Editing a nanobody against a Nitunavirus DUF1292 domain-containing protein

Target, the DUF1292 domain-containing protein: MRMGNKKRGLFSHLILTQYVDEVGNTHKFGTSDAIYDKDGTALDYQVDFEEGDITIEILAFNHLEDRTEEVLFTATEEDLEFFKQMVKDMEHVFTLKRLRKVSSSDTIVEDITGGEQGDE

Starting nanobody: QVQLQESGGGLVQPGGSLRLSCSASGSGYRILRMGWYRQALGKQRELVANIFNSGLLFYIDSVKGRFTISRDNAKNMVYLQMNSLKPEDTAVYFCNAKVRSRANPFEFFDYWGQGTQVTVSS

Co-folded model of the target and the binder:
């Protein structure tokens, strides 16, 4: 059996960036593609493979003042459970939103937050 | 420390082109984004363009369509291609890097090159 000789790394989806320091060592890090909100605010994240952290960048482009607004948050291993929970919450909220739309626009909407909805 | 070295400035006639280059070197910091600023005589330094590691770009309105910022990720080089130059583009152009300290992840700094003169005159 012949196996393919191409390997995909764990971080092949990241845009690699590197620089060479004063003594000639290369430092590499990876950056995600950006996502956008409805107003054009961008979010990406950068992985530091050596330090083992992630810097989240939120970017807004201020054309009135000719500048970028940048907010940076560095997440470490201690923050992993927070982000896992956020992803779970996103999955639940968006699933429930889809179920509401499938049920019909003119039906009585069941309370999906744990309350009760009387039958009318 | 991060050191930034610009090159490529000079004297050019209106309508001409120049390409600026910036190399970054140093240790103890991680570069988050790079950009170009300019300072005309008697004026404050102003942003021209930013390029982020994700590939996002920003240009001020006065240079859109004429200037192109780009990056060679393998070489950690940033370029500013300046076309259709006008006398009002005359300035000292500075390479800028926004960096994060590797030892203290909540410390962010801007580093600046020494600047390269661009003069557009008839």
């Amino acid at each position: 059996m012949r196996m393919g000789n191409k390997k995909r790394g764990l971080f092949s989806h990241l845009i690699l960036t590197q620089y060479v320091d004063e003594v000639g060592n290369t430092h590499k890090f990876g950056t995600s593609d950006a996502i956008y909100d409805k107003d054009g605010t961008a979010l990406d994240y950068q992985v530091d493979f050596e330090e083992g952290d992630i810097t989240i960048e939120i970017l807004a482009f201020n054309h009135l003042e000719d500048r970028t607004e940048e907010v940076l948050f560095t997440a470490t291993e201690e923050d992993l459970e927070f982000f896992k929970q956020m992803v779970k919450d996103m999955e639940h909220v968006f699933t429930l939103k889809r179920l509401r739309k499938v049920s019909s626009s003119d039906t009585i909407v069941e309370d999906i937050t744990g309350g009760e909805q009387g039958d009318e | 420390q991060v050191q930034l070295q610009e090159s490529g400035g000079g004297l050019v006639q209106p309508g001409g082109s120049l390409r600026l280059s910036c190399s970054a070197s140093g240790s103890g910091y991680r570069i988050l984004r790079m950009g170009w600023y300019r300072q005309a005589l008697g004026k404050q330094r102003e942003l021209v363009a930013n390029i982020f590691n994700s590939g996002l770009l920003f240009y001020i309105d006065s240079v859109k369509g004429r200037f192109t910022i780009s990056r060679d990720n393998a070489k950690n080089m940033v370029y500013l291609q300046m076309n259709s130059l006008k006398p009002e583009d005359t300035a000292v152009y500075f390479c800028n890097a926004k960096v994060r300290s590797r030892a203290n992840p909540f410390e962010f700094f801007d580093y600046w090159g020494q600047g390269t003169q661009v003069t557009v005159s008839s």

The site lies mostly on the target's strands, where acidic D44, D48, D53 and E70 mix with hydrophobic F29, L59 and L72. The nanobody meets it with all three binding loops (CDR1, CDR2 and CDR3) and some framework. Numbering runs sequentially along each chain rather than by an antibody scheme, and residues below are the binder's unless marked as the target's.

All structures and binding effects here are computed predictions, and experiments might show otherwise. Each mutant is compared with the parent sequence, the best design up to that point.

1. If the parent sequence acquires Y29F/R33V, which way does binding move? Sharply downward, the prediction says. In the parent's CDR1, Y29 hydrogen-bonds through its backbone to target Y19, and R33 forms a salt bridge with target E70. The mutant cannot be placed reliably. Phenylalanine could keep a backbone bond, whereas valine cannot pair with an acid, so R33V is the likelier cause, though it is not tested alone.

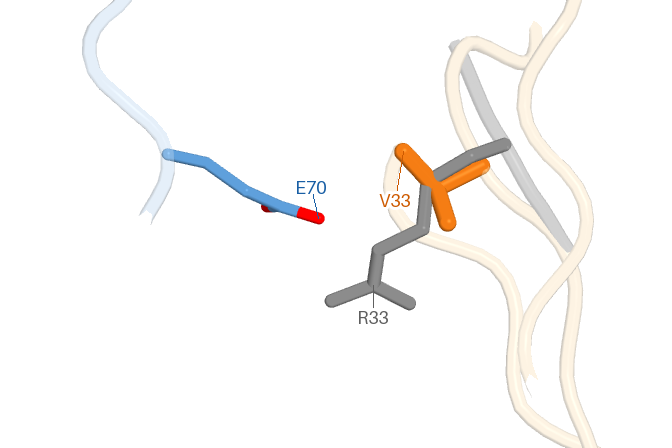
R33V is laid onto the parent's pose near target E70, with the old side chain gray, the new one orange and the target blue. Throughout, dashed lines are the polar contacts of just the one model drawn; some don't hold up in repeat predictions, and the text doesn't count them.

2. How does G26S/F52Y affect the bound state? It is predicted to stabilise it, and both edits are kept. Position 26 in CDR1 only grazes the target before and after. In CDR2, Y52 still rests against target L59 and E70, loses contact with target T68 and adds a hydrogen bond to target E70. The new hydroxyl plausibly suits this acidic neighbour, although the two edits are not separated.

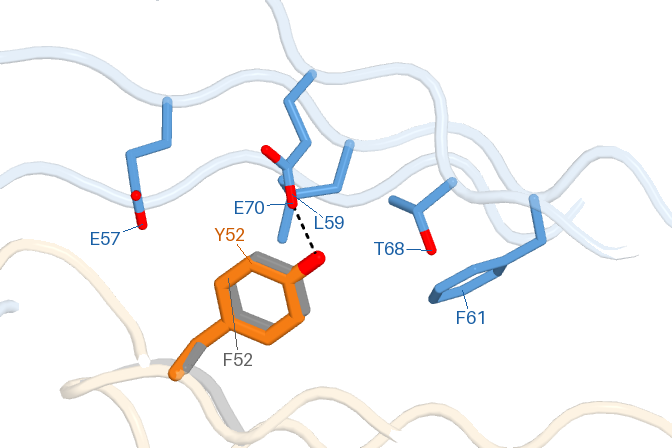
F52Y is shown with target E57, L59, F61, T68 and E70.

3. Would Y29V/Y52D/S54T make the binder better? Probably not; predicted binding is far worse, and no dependable pose emerges. Y29 hardly reaches the target in the parent, while S54 hydrogen-bonds to target D44. Aspartate at 52 removes the ring and puts a negative charge near target E70, a possible source of repulsion, but the other edits may contribute.

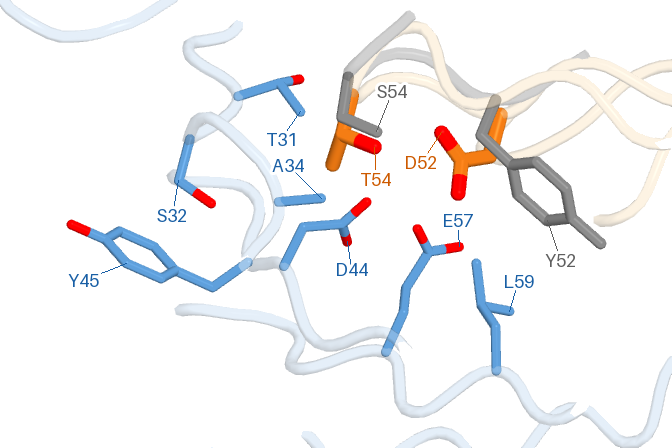
Y52D/S54T is laid onto the parent's pose near target D44, E57 and L59.

4. Consider S27Y/R33K/Y52R/F108Y. Does it raise, lower or preserve binding? It lowers predicted binding greatly, leaving the pose uncertain. In the parent, S27 touches target E22, R33 pairs with target E70, Y52 covers target L59, and F108 in CDR3 meets target L72. Lysine keeps the charge at 33, so arginine beside a leucine looks the harsher swap, but four edits obscure the cause.

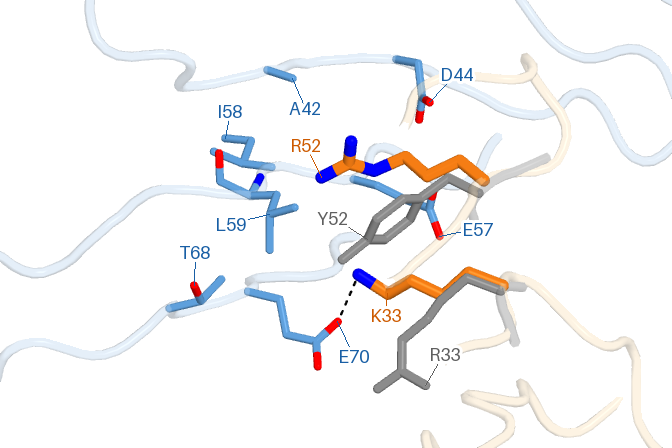
R33K/Y52R is shown with target D44, E57, L59 and E70.

5. Would I regret ordering L32S? Probably; modelled binding gets much worse. L32 in CDR1 lies against target L72, and the serine mutant finds no convincing placement. This lone edit suggests that the leucine matters, either for that hydrophobic contact or for holding the loop in shape.

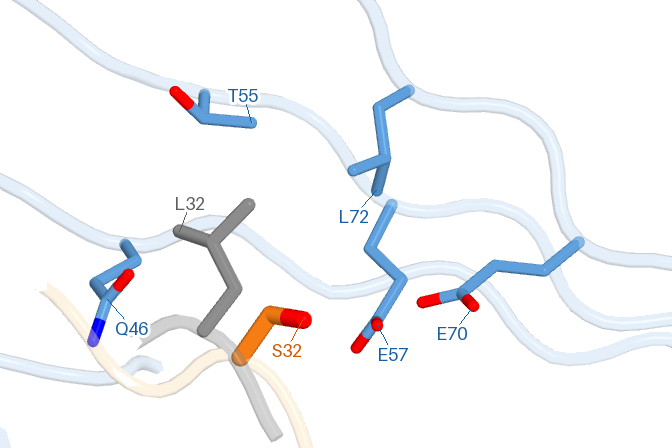
L32S is shown with target T55, E57, E70 and L72.

6. Suppose the parent sequence takes on Y52G/S54G: where does binding go? Downward, by prediction. Without side chains, these positions lose their packing and their hydrogen bonds to target E70 and D44, and merely brush the surface. R33 gains a salt bridge to target E57, apparently too little to compensate.

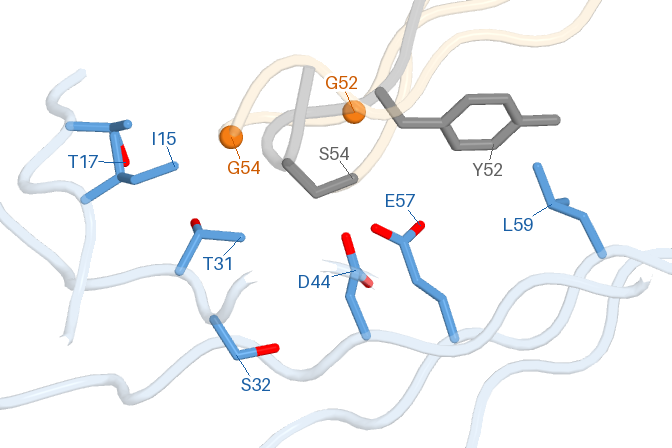
Y52G/S54G is shown with target T31, D44, E57 and L59.

7. What does Y52Q do to the bound state? The modelled complex is strongly destabilised and has no reliable pose. Glutamine could in principle hydrogen-bond to target E70 as tyrosine does, but it has no broad ring to lay against target L59. Polarity alone seems insufficient here.

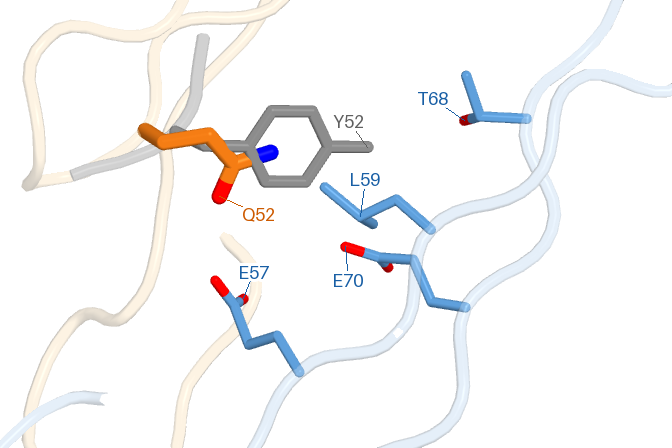
Y52Q is shown with target E57, L59, T68 and E70.

8. Would S26Y/K98W/R102W improve the binder? Probably not; it is predicted to bind far worse. S26 makes little contact in the parent, but in CDR3, K98 forms a salt bridge with target E70, and R102 with target D48 and E50. The mutant has no clear placement. Lost positive charge, added aromatic bulk or both could be responsible.

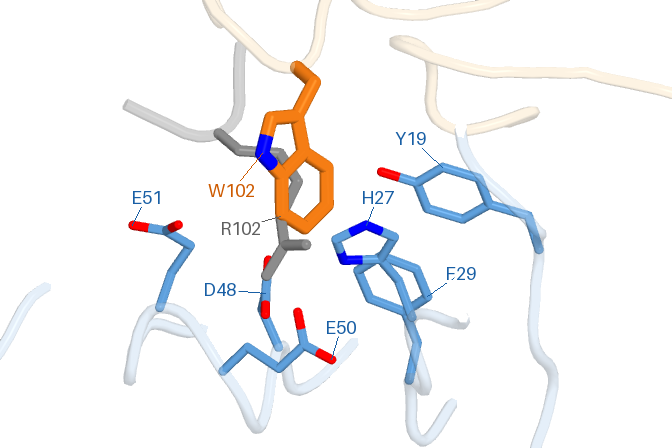
R102W is shown with target F29, D48, E50 and E51.

9. Take F106N. Does it raise, lower or preserve binding? It raises predicted binding and joins the parent sequence. F106 in CDR3 simply leans on target T74; asparagine keeps that contact and adds a hydrogen bond to the same residue's backbone. A small amide seems to suit this exposed stretch of strand better than a hydrophobic ring.

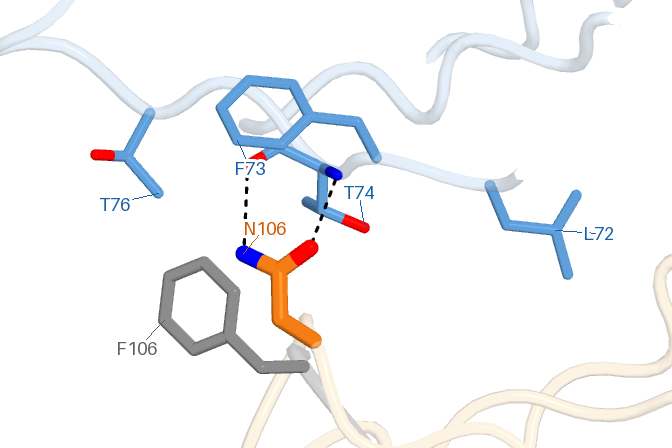
F106N is shown with target L72, F73, T74 and T76.

10. Is S26N/Y52L/R100F an order I would regret? Probably; computed binding falls steeply, and the pose is unresolved. S26 is still peripheral in the parent. Leucine at 52 cannot hydrogen-bond to target E70, and phenylalanine cannot replace the salt bridge and hydrogen bond from R100 to target D53 and T55. Either loss could matter.

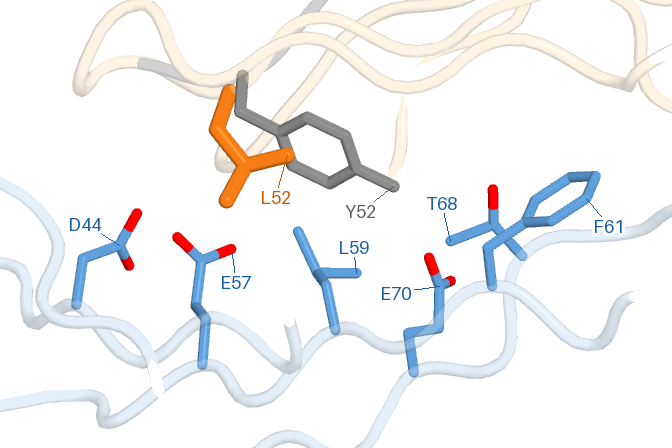
Y52L is shown with target E57, L59, F61 and E70.

11. If the parent sequence gains S26W/R30W/N50I/S54R, which way does binding move? Far downward in the model, with a shifted pose. W26 finds no lasting contact. W30 keeps arginine's packing but loses its salt bridge to target D48 and hydrogen bond to target T55. I50 trades a hydrogen bond to target T68 for contact with target L59, and R54 leaves target D44 to pair with target D33. The new contacts apparently cannot make up for the polar bonds lost.

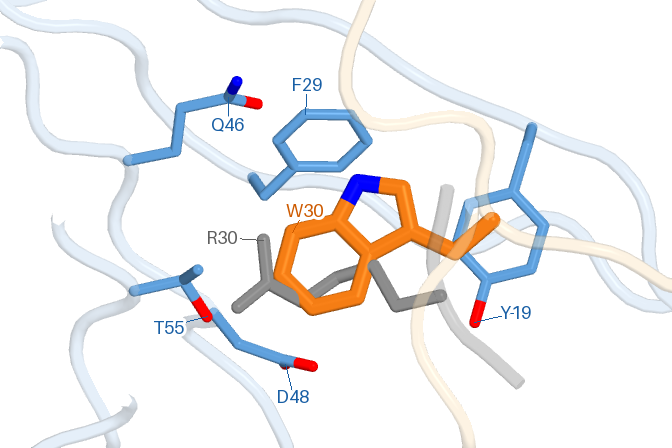
R30W is shown with target Y19, F29, D48 and T55.

12. How does the bound state respond to S26T/N53V/P105N/F108R? It is predicted to be greatly destabilised, with no trustworthy pose. Position 26 has little contact to lose. Valine cannot make N53's hydrogen bond to target Q46, replacing P105 may loosen CDR3 beside target T74, and R108 brings charge to a contact with target L72. Their effects cannot be separated.

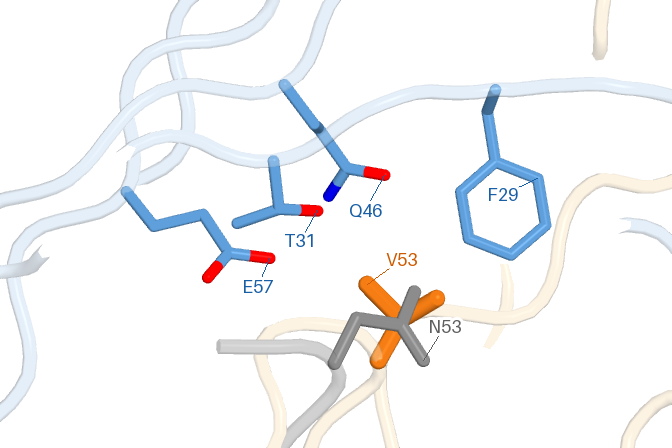
N53V is shown with target F29, T31, Q46 and E57.

13. Would N53L/F58D/R102K make the binder better? Probably, yes; predicted binding improves, and all three edits carry forward. The pose shifts, and L53 settles against target Y45, Q46 and E57, hydrogen-bonding to the last through its backbone. D58 exchanges phenylalanine's broad packing for a hydrogen bond to target T68, while K102 touches target E51 without arginine's salt bridges. A better-seated CDR2 may outweigh these losses, but no edit can take sole credit.

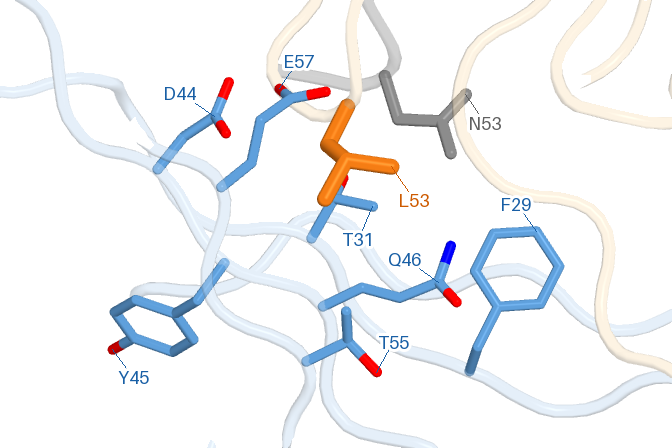
N53L is shown with target F29, T31, Y45, Q46 and E57.

14. Consider S26G/L53N/K102R/A103E. Is binding raised, lowered or preserved? Lowered a great deal, by prediction. In the shifted parent, S26 makes backbone hydrogen bonds to target D21 and N25, which G26 loses. N53 bonds to target Q46 but lacks leucine's packing, and position 103 stays out of steady contact. R102 regains salt bridges to target D48 and E51, suggesting that charge pairs alone do not secure a good fit.

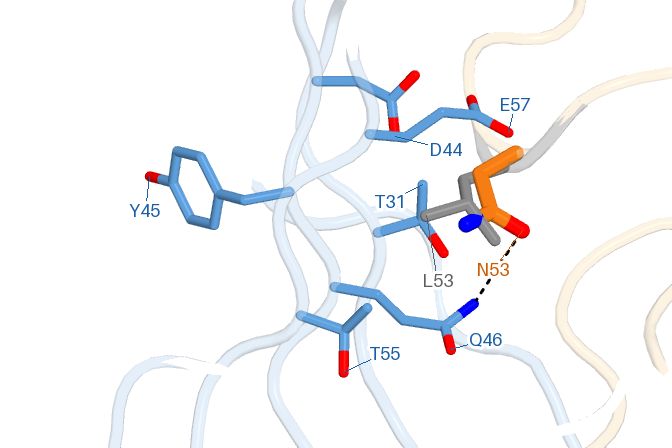
L53N is shown with target Y45, Q46 and E57.

15. Would I regret ordering G28S/R30V/M34R/S54A? No, it improves predicted binding and becomes the parent sequence. Positions 28 and 34 have no stable target contact before or after. V30 still touches target D48 but gives up arginine's salt bridges. A54 loses serine's side-chain bond to target D44 while keeping the packing and backbone bond. New hydrogen bonds from S23 to target E22 and from the I31 backbone to target Q46 may help; contacts at the edited positions do not explain the gain.

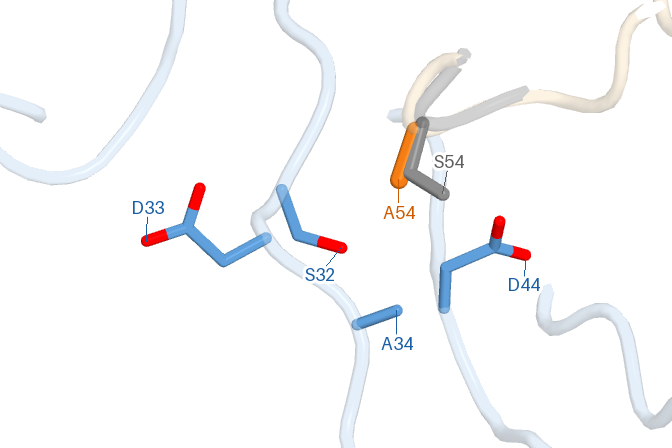
S54A is shown with target S32, D33, A34 and D44.

16. With R33Y/Y52R/A54P/N106Q added, where does binding go? Steeply downward, the model suggests, and no firm pose remains. Y33 cannot form the salt bridge to target E70, and R52 removes the ring beside target L59. Proline lacks the backbone NH that A54 may offer target D44, and Q106 may overreach the backbone of target T74. Any of these could contribute.

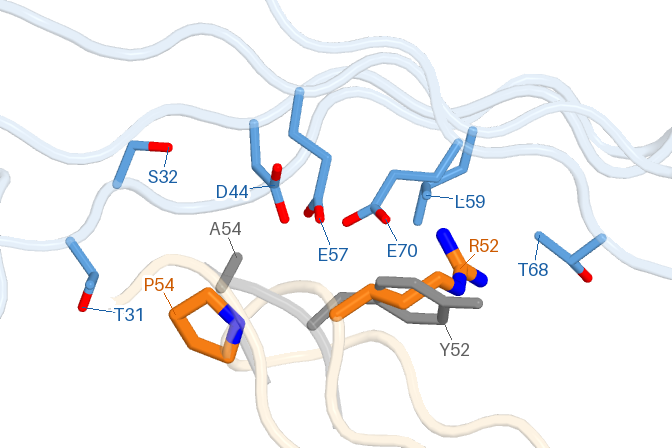
Y52R/A54P is laid onto the parent's pose near target D44, E57, L59 and E70.

Mutant 15 is the best design overall. It carries G26S/G28S/R30V/M34R/F52Y/N53L/S54A/F58D/R102K/F106N and is predicted to bind far better than the start, with a confidently modelled interface.

Final nanobody: QVQLQESGGGLVQPGGSLRLSCSASSSSYVILRRGWYRQALGKQRELVANIYLAGLLDYIDSVKGRFTISRDNAKNMVYLQMNSLKPEDTAVYFCNAKVRSKANPNEFFDYWGQGTQVTVSS

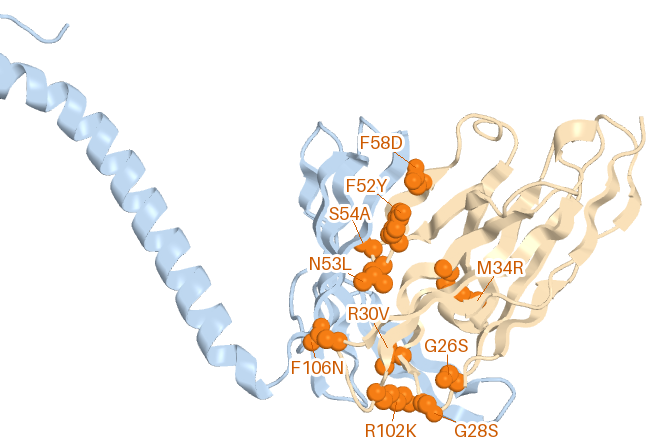
The final complex shows the target in pale blue and the binder in pale orange, with side chains that differ from the start as orange spheres.

Against this target, the predictions favor a closely fitted CDR2: tyrosine at 52 over target E57 and L59, leucine at 53 against target Y45 and Q46, and a small residue such as alanine at 54 beside target D44. They also favor leucine at 32 and asparagine at 106, which bonds to the backbone of target T74. Single edits support the choices at 32, 52 and 106; the rest is inferred from combinations.

Every improved design keeps R33 and R100, which finish paired with target E70 and D53, along with P105 and F108, which lie along target L72 to T74. The salt bridges from 30 and 102, by contrast, can be given up alongside other edits. The predictions argue against removing the ring at 52 or putting serine at 32 and, less directly, against replacing the basic residues at 33, 98 and 100 with hydrophobic or aromatic ones.